Scientist: How does a helical binder grip a sheet where greasy patches lie among charged side chains? The target is a Leviviricetes coat protein.

Target: MLTDPQAVTISGTASSLPKLEQRADTSVYSNVADGVDLFVTQKVAKDGRRRTTASLQKSVIVTDPITGLKSRIPYSISTGTSYPVGIAATDVVALYTALNTALQASTNALLTKIINGER

Starting binder: SMRFQRLLLKFKLAQHIAEFNADDPDAVERALRDARDVLRELIDFMRNHSVDPYLKSELKYLSQDFIDQLGDDDLSPEEEEVKRLLREVIRAAN

In silico complex, binder last:
Amino acid sequence: MLTDPQAVTISGTASSLPKLEQRADTSVYSNVADGVDLFVTQKVAKDGRRRTTASLQKSVIVTDPITGLKSRIPYSISTGTSYPVGIAATDVVALYTALNTALQASTNALLTKIINGER
Amino acid sequence: SMRFQRLLLKFKLAQHIAEFNADDPDAVERALRDARDVLRELIDFMRNHSVDPYLKSELKYLSQDFIDQLGDDDLSPEEEEVKRLLREVIRAAN
């Protein structure tokens, strides 16, 4: 059973995320006041593959620098796993860790280049 | 309003499910029906109540993103109805 509430820290600010909605294989942990949503999907596909995702969405108020108009705009990051029955959970975790390590090495060098559109 | 915020969260959930389960037609179909139902409630709510302009702004952004996600090619009748309701939501949120 997943912990309720969940917690995330974004730029040093901690948000408590109680579970507020569930539909089929997806749960939503949300802090409405902070505009932080965590979506967790735990699914077994028809071919027997297991698919899991964790998606973190944050909504922020931005100001148009020309008009001064304020809008509330969401942005997000997602990570997922896809693996057949028979792969150990520790092997899936190791693959996940290897990807994040590669993305974040040298102060997020690879991650930042990808976000900035380098190929 | 708490009710509008819960409807918005249900909308986000439906959009998320449709996006991340594109290879599972049954899951997508259920998510589209959920989206249709919640969009009708959002429209009705905005017609009958004042809503925080920032929440309407977020709904407009998400609705346009969902329209873009559905695209224009070979849409099912349910996808067409959801797309129609998304446009109506954007108009109602103005």
């Amino acid at each position: 059973m997943l912990t309720d509430p969940q917690a995330v820290t974004i730029s040093g600010t901690a948000s408590s995320l109680p579970k507020l909605e569930q539909r089929a294989d997806t749960s939503v942990y949300s802090n409405v006041a902070d505009g932080v949503d965590l979506f967790v999907t735990q699914k077994v596909a028809k071919d027997g593959r297991r698919r899991t995702t964790a998606s973190l969405q944050k909504s922020v108020i931005v100001t148009d620098p020309i008009t001064g108009l304020k809008s509330r705009i969401p942005y997000s990051i997602s990570t997922g796993t896809s693996y057949p029955v028979g792969i150990a959970a520790t092997d899936v975790v190791a693959l996940y860790t290897a990807l994040n390590t590669a993305l974040q090495a040298s102060t997020n060098a690879l991650l930042t280049k990808i976000i900035n559109g380098e190929r | 309003s708490m009710r509008f915020q819960r409807l918005l969260l249900k909308f986000k959930l439906a959009q998320h499910i449709a996006e991340f389960n594109a290879d599972d037609p049954d899951a997508v179909e259920r998510a589209l029906r959920d989206a249709r139902d919640v969009l009708r409630e959002l429209i009705d709510f905005m017609r009958n109540h004042s809503v925080d302009p920032y929440l309407k702004s977020e709904l407009k952004y998400l609705s346009q993103d969902f329209i873009d996600q559905l695209g224009d090619d070979d849409l099912s009748p349910e996808e067409e109805e959801v797309k129609r309701l998304l446009r109506e939501v954007i108009r109602a949120a103005n």

Colleague: It must cover the patches while accommodating the charges. All structures and binding effects here are computed, not measured.

Scientist: Do tryptophan in place of binder Tyr54, methionine in place of Phe20 and phenylalanine in place of Tyr61 improve complementarity?

Colleague: No, predicted binding worsens, so the start remains the running best. Trp54 keeps target Ile61 and Lys70 but loses Arg72, perhaps fitting awkwardly. Met20 trades target Ser78 for Thr53, while Phe61 keeps tyrosine's contacts.

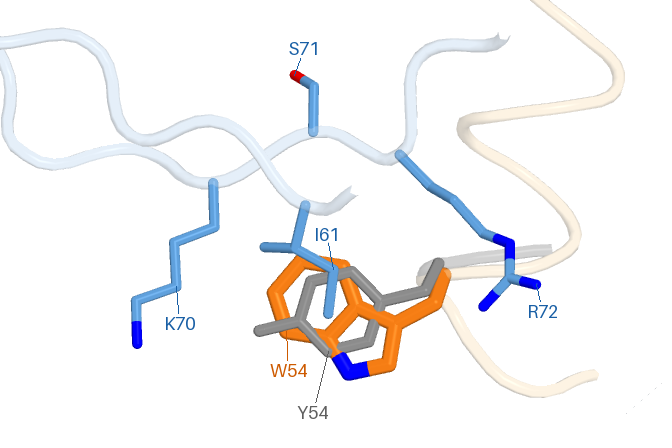
Tryptophan (orange) in place of binder Tyr54 (gray), by target Ile61, Lys70 and Arg72 (blue). Dashes in these pictures mark polar contacts in a single prediction; the text follows the consensus of the predictions, so the two can differ.

Scientist: Would a mutant with leucine in place of Tyr54 and aspartate in place of Arg30 bind less well?

Colleague: No, it is predicted to bind better and becomes the running best. Leu54 keeps target Ile61, Lys70 and Arg72 and adds Ser71, suggesting a snugger fit. Neither residue at binder position 30 makes steady contact, though that replacement may contribute.

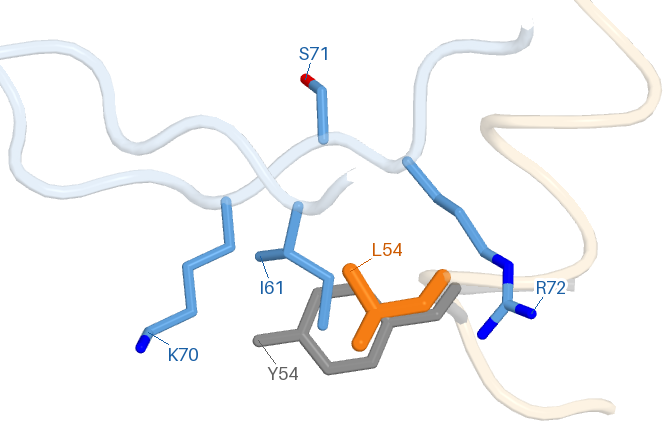
Leucine in place of Tyr54, by target Ile61, Lys70, Ser71 and Arg72.

Scientist: Is histidine in place of both Arg6 and Leu62, with proline in place of Lys10, an upgrade?

Colleague: No, a predicted downgrade. His6 loses arginine's salt bridge to target Glu21 and hydrogen bond to the Leu20 backbone. Pro10 also leaves Glu21 and may distort the first helix. His62 still touches target Pro74.

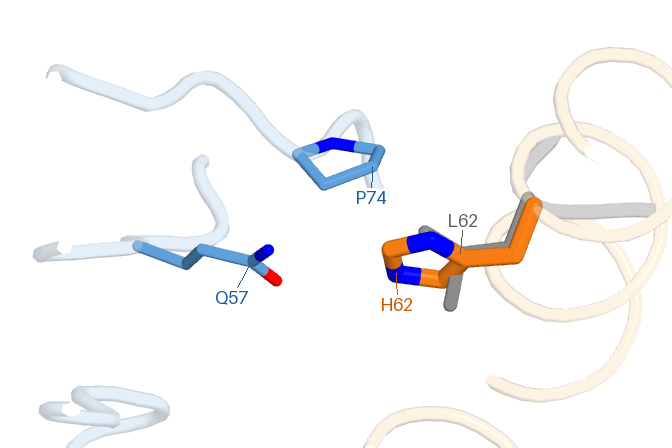
Histidine in place of Leu62, by target Gln57 and Pro74.

Scientist: Weaker or stronger: asparagine in place of Asp24, alanine in place of Glu58 and phenylalanine in place of Tyr61?

Colleague: Much weaker, by prediction. Ala58 gives up glutamate's salt bridge to target Arg72 and hydrogen bond to Ser59. In the binder's loop, neutral Asn24 loses the bridge to target Lys43. Phe61 keeps its contacts, so the lost acids seem likelier causes.

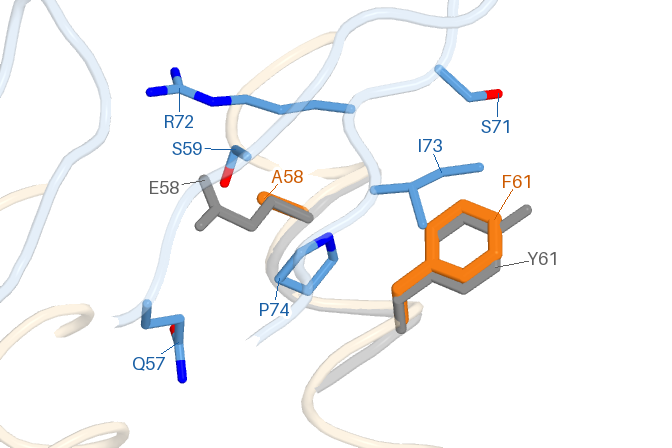
Phenylalanine in place of Tyr61 and alanine in place of Glu58, by target Ser59, Arg72, Ile73 and Pro74.

Scientist: Does the fit improve with valine in place of Lys12, lysine in place of Tyr61 and aspartate in place of Leu62?

Colleague: No, predicted binding worsens greatly, and the binder cannot be placed reliably. Lys12 had paired with target Asp37, while Tyr61 and Leu62 covered the Ile73 and Pro74 patch, where charges are probably unwelcome.

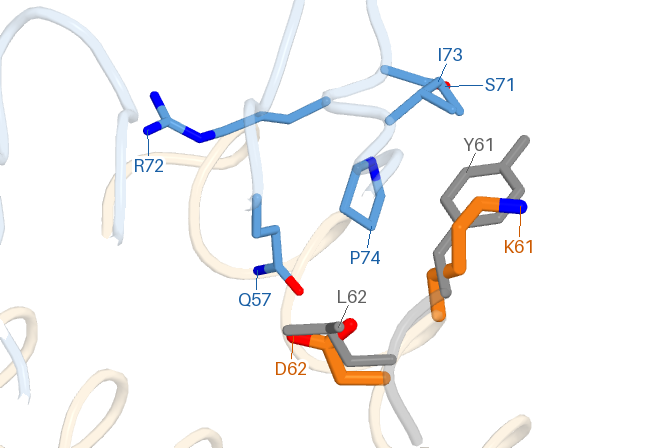
Lysine in place of Tyr61 and aspartate in place of Leu62, by target Ile73 and Pro74.

Scientist: Would tyrosine in place of Leu13, valine in place of Ile17 and histidine in place of Asp23 weaken binding?

Colleague: Yes, greatly, in the prediction. Leu13 lay against target Arg23, Thr26, Val28 and Phe39; tyrosine keeps only Thr26. Shorter Val17 leaves target Arg23 and just grazes Thr26, and His23 loses the salt bridge to target Arg51.

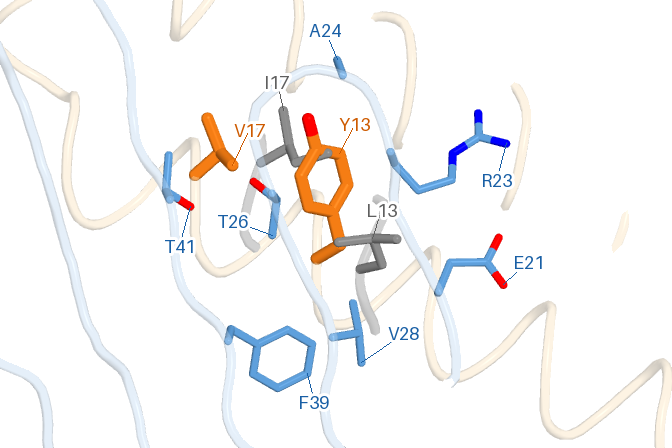
Tyrosine in place of Leu13 and valine in place of Ile17, by target Arg23, Thr26, Val28 and Phe39.

Scientist: Is tyrosine in place of Leu13 an upgrade alongside phenylalanine in place of His16 and histidine in place of Tyr61?

Colleague: No, a large predicted downgrade. Tyr13 and His61 keep the old contacts, and Phe16 extends from target Phe39 to Thr41, Thr53 and Ser55. Yet binder Arg6 loses target Leu20 and Glu21, so added bulk may shift the first helix.

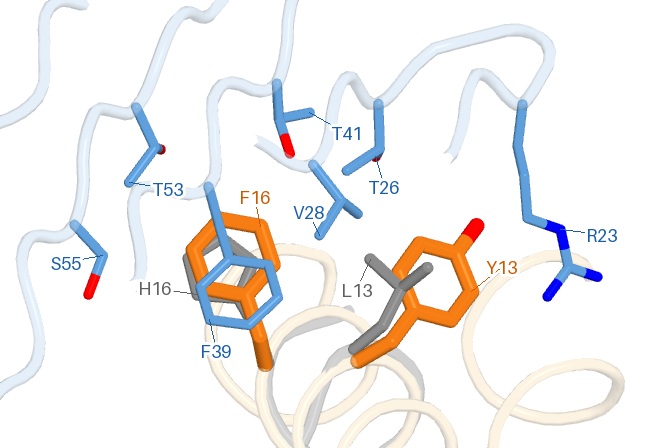
Tyrosine in place of Leu13 and phenylalanine in place of His16, by target Val28, Phe39, Thr53 and Ser55.

Scientist: Weaker or stronger: tryptophan in place of Asp24, tyrosine in place of Asp26 and histidine in place of Glu58?

Colleague: Predicted to be far weaker. Trp24 spreads over target Lys43, Val44 and Ala45, and His58 stays against Arg72, but both lose salt bridges, which packing apparently cannot replace. Tyr26 loses a marginal contact with target Lys46.

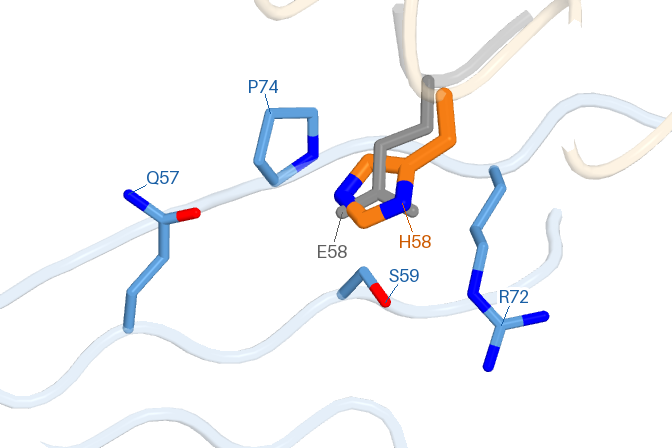
Histidine in place of Glu58, by target Ser59, Arg72 and Pro74.

Scientist: Do leucine in place of Ala27 and histidine in place of Leu54 improve complementarity?

Colleague: No, modelled binding worsens. Leu27 newly reaches target Lys43, but His54 loses Ser71. A polar ring may suit the surface around target Ile61 less well than leucine does.

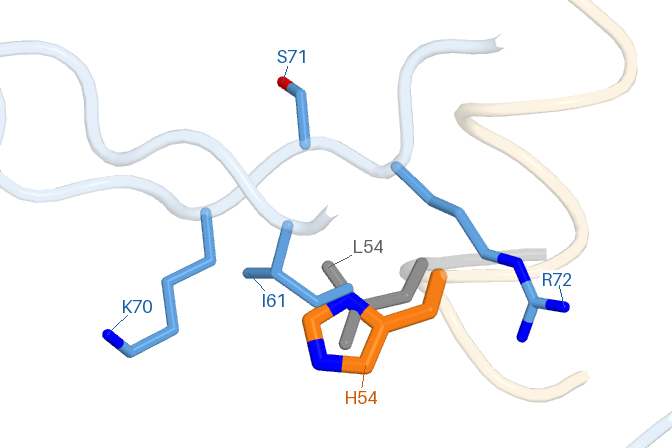
Histidine in place of Leu54, by target Ile61, Lys70, Ser71 and Arg72.

Scientist: Would a mutant with methionine in place of Ile17, glutamate in place of Asp24 and lysine in place of Glu58 bind less well?

Colleague: Yes, far less well, as computed. Glu24 preserves the bridge to target Lys43, and Met17 loses Thr26. The likeliest cause is Lys58, which loses the hydrogen bond to target Ser59 and puts positive charge beside Arg72.

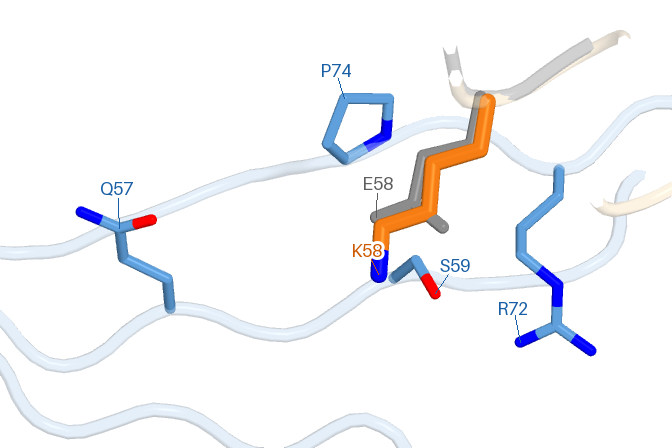
Lysine in place of Glu58, by target Ser59 and Arg72.

Scientist: Are arginine in place of Gln5, aspartate in place of Leu9 and phenylalanine in place of Asn21 an upgrade?

Colleague: No, a steep predicted downgrade. Leu9 covered target Leu20, Val28 and Ser30; aspartate abandons them and sits near Asp37, probably repelling it. Arg5 leaves target Val32, and Phe21 exchanges a hydrogen bond to Lys43 for broader packing.

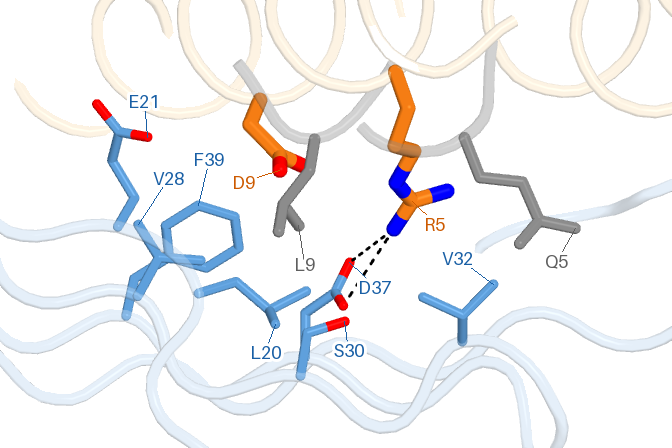
Aspartate in place of Leu9 and arginine in place of Gln5, by target Leu20, Val28, Val32 and Asp37.

Scientist: Weaker or stronger: phenylalanine in place of His16, glutamine in place of Ala27 and histidine in place of Tyr61?

Colleague: Stronger, by prediction, making this the running best. Phe16 keeps target Phe39 and adds Thr26, Thr53 and Ser55. Gln27 gains a hydrogen bond to target Asp25, and His61 keeps Ile73 and Pro74. The earlier mutant with Phe16 and His61 carried Tyr13 and lacked Gln27, so either difference could explain the reversal.

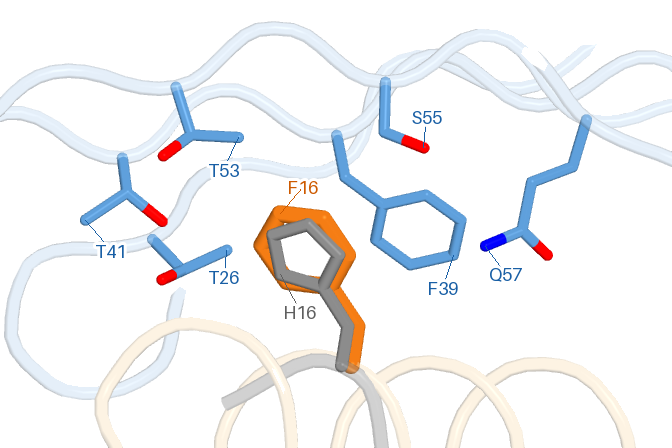
Phenylalanine in place of His16, by target Thr26, Phe39, Thr53 and Ser55.

Scientist: Do tyrosine in place of Arg6, arginine in place of Leu13 and threonine in place of Ser57 improve the fit?

Colleague: Yes, predicted binding improves, and all three enter the running best. Tyr6 leaves target Leu20 and Glu21 for Val32, while Arg13 takes over the Glu21 salt bridge. Its long, flexible chain still covers target Val28 and Phe39, perhaps offsetting the like charge of nearby Arg23. Thr57 keeps serine's hydrogen bond to the target Arg72 backbone.

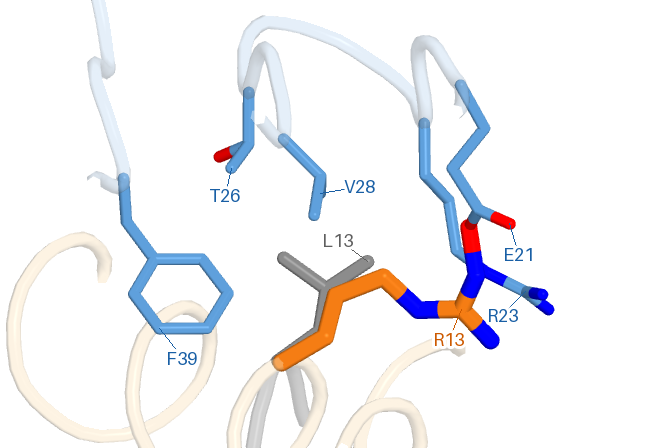
Arginine in place of Leu13, by target Glu21, Arg23, Val28 and Phe39.

Scientist: Would histidine in place of Phe20, glutamine in place of Asn21 and aspartate in place of Leu55 weaken binding?

Colleague: Yes, predicted binding falls sharply. His20 loses target Ser78, and Gln21 loses the hydrogen bond asparagine now makes to Thr41. Asp55 turns packing against target Arg72 into a salt bridge, evidently without compensating.

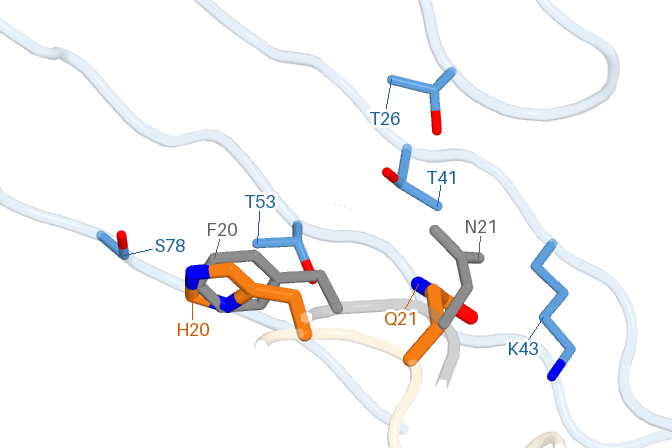
Histidine in place of Phe20 and glutamine in place of Asn21, by target Thr41, Thr53 and Ser78.

Scientist: Are leucine in place of Asp23 and methionine in place of Glu58 an upgrade?

Colleague: No, a large predicted downgrade. Leu23 forfeits salt bridges to target Lys43 and Arg51. Met58 keeps the backbone hydrogen bond with target Arg72 but loses the charge pairing and the bond to Ser59. Both sites seem to want acids.

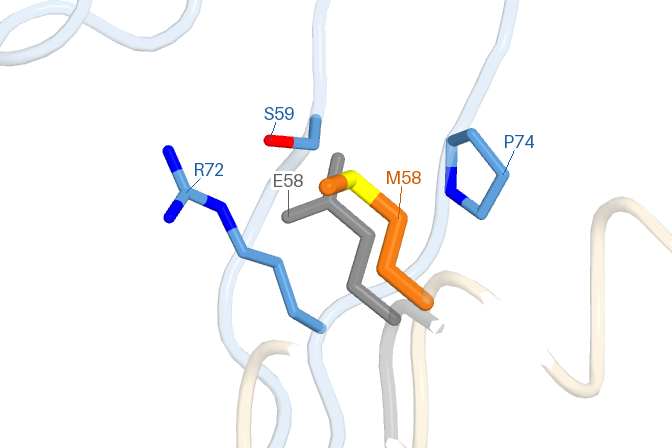
Methionine in place of Glu58, by target Ser59, Arg72 and Pro74.

Scientist: Weaker or stronger: histidine in place of Phe20 and isoleucine in place of Leu62?

Colleague: Weaker, in the prediction. Ile62 keeps target Pro74, but His20 loses Ser78 and only brushes Thr53, suggesting that phenylalanine fills this spot better.

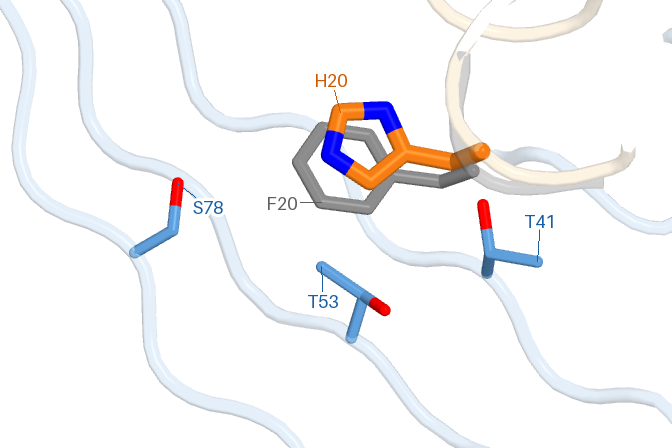
Histidine in place of Phe20, by target Thr53 and Ser78.

Scientist: Which design is best overall?

Colleague: The mutant that introduced Tyr6, Arg13 and Thr57, also carrying Phe16, Gln27, Asp30, Leu54 and His61. Its predicted interface is confident and its predicted binding far better than the start's. Asp30 now joins binder Asp34 in pairing with target Arg23.

Final binder: SMRFQYLLLKFKRAQFIAEFNADDPDQVEDALRDARDVLRELIDFMRNHSVDPLLKTELKHLSQDFIDQLGDDDLSPEEEEVKRLLREVIRAAN

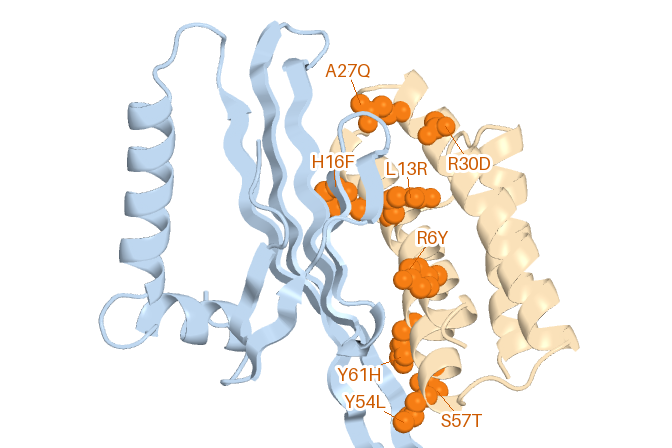
The final complex, with the target pale blue, the binder pale orange and side chains differing from the start as orange spheres.

Scientist: So what does this target want?

Colleague: Replacements came in groups, so individual roles are inferred. On the binder's first helix, the predictions favor nonpolar Leu9, Phe16, Ile17 and Phe20 across the sheet around target Val28, Phe39 and Thr53, with Lys12 and Arg13 reaching target Asp37 and Glu21. They favor acids at binder positions 23 and 24 for target Lys43 and Arg51, and Glu58 for target Arg72 and Ser59. Binder Leu54 suits target Ile61, while a ring at 61 and leucine at 62 cover target Ile73 and Pro74.

They disfavor removing those acids, putting charges at binder positions 9, 61 or 62, and using tyrosine at 13 or histidine at 20.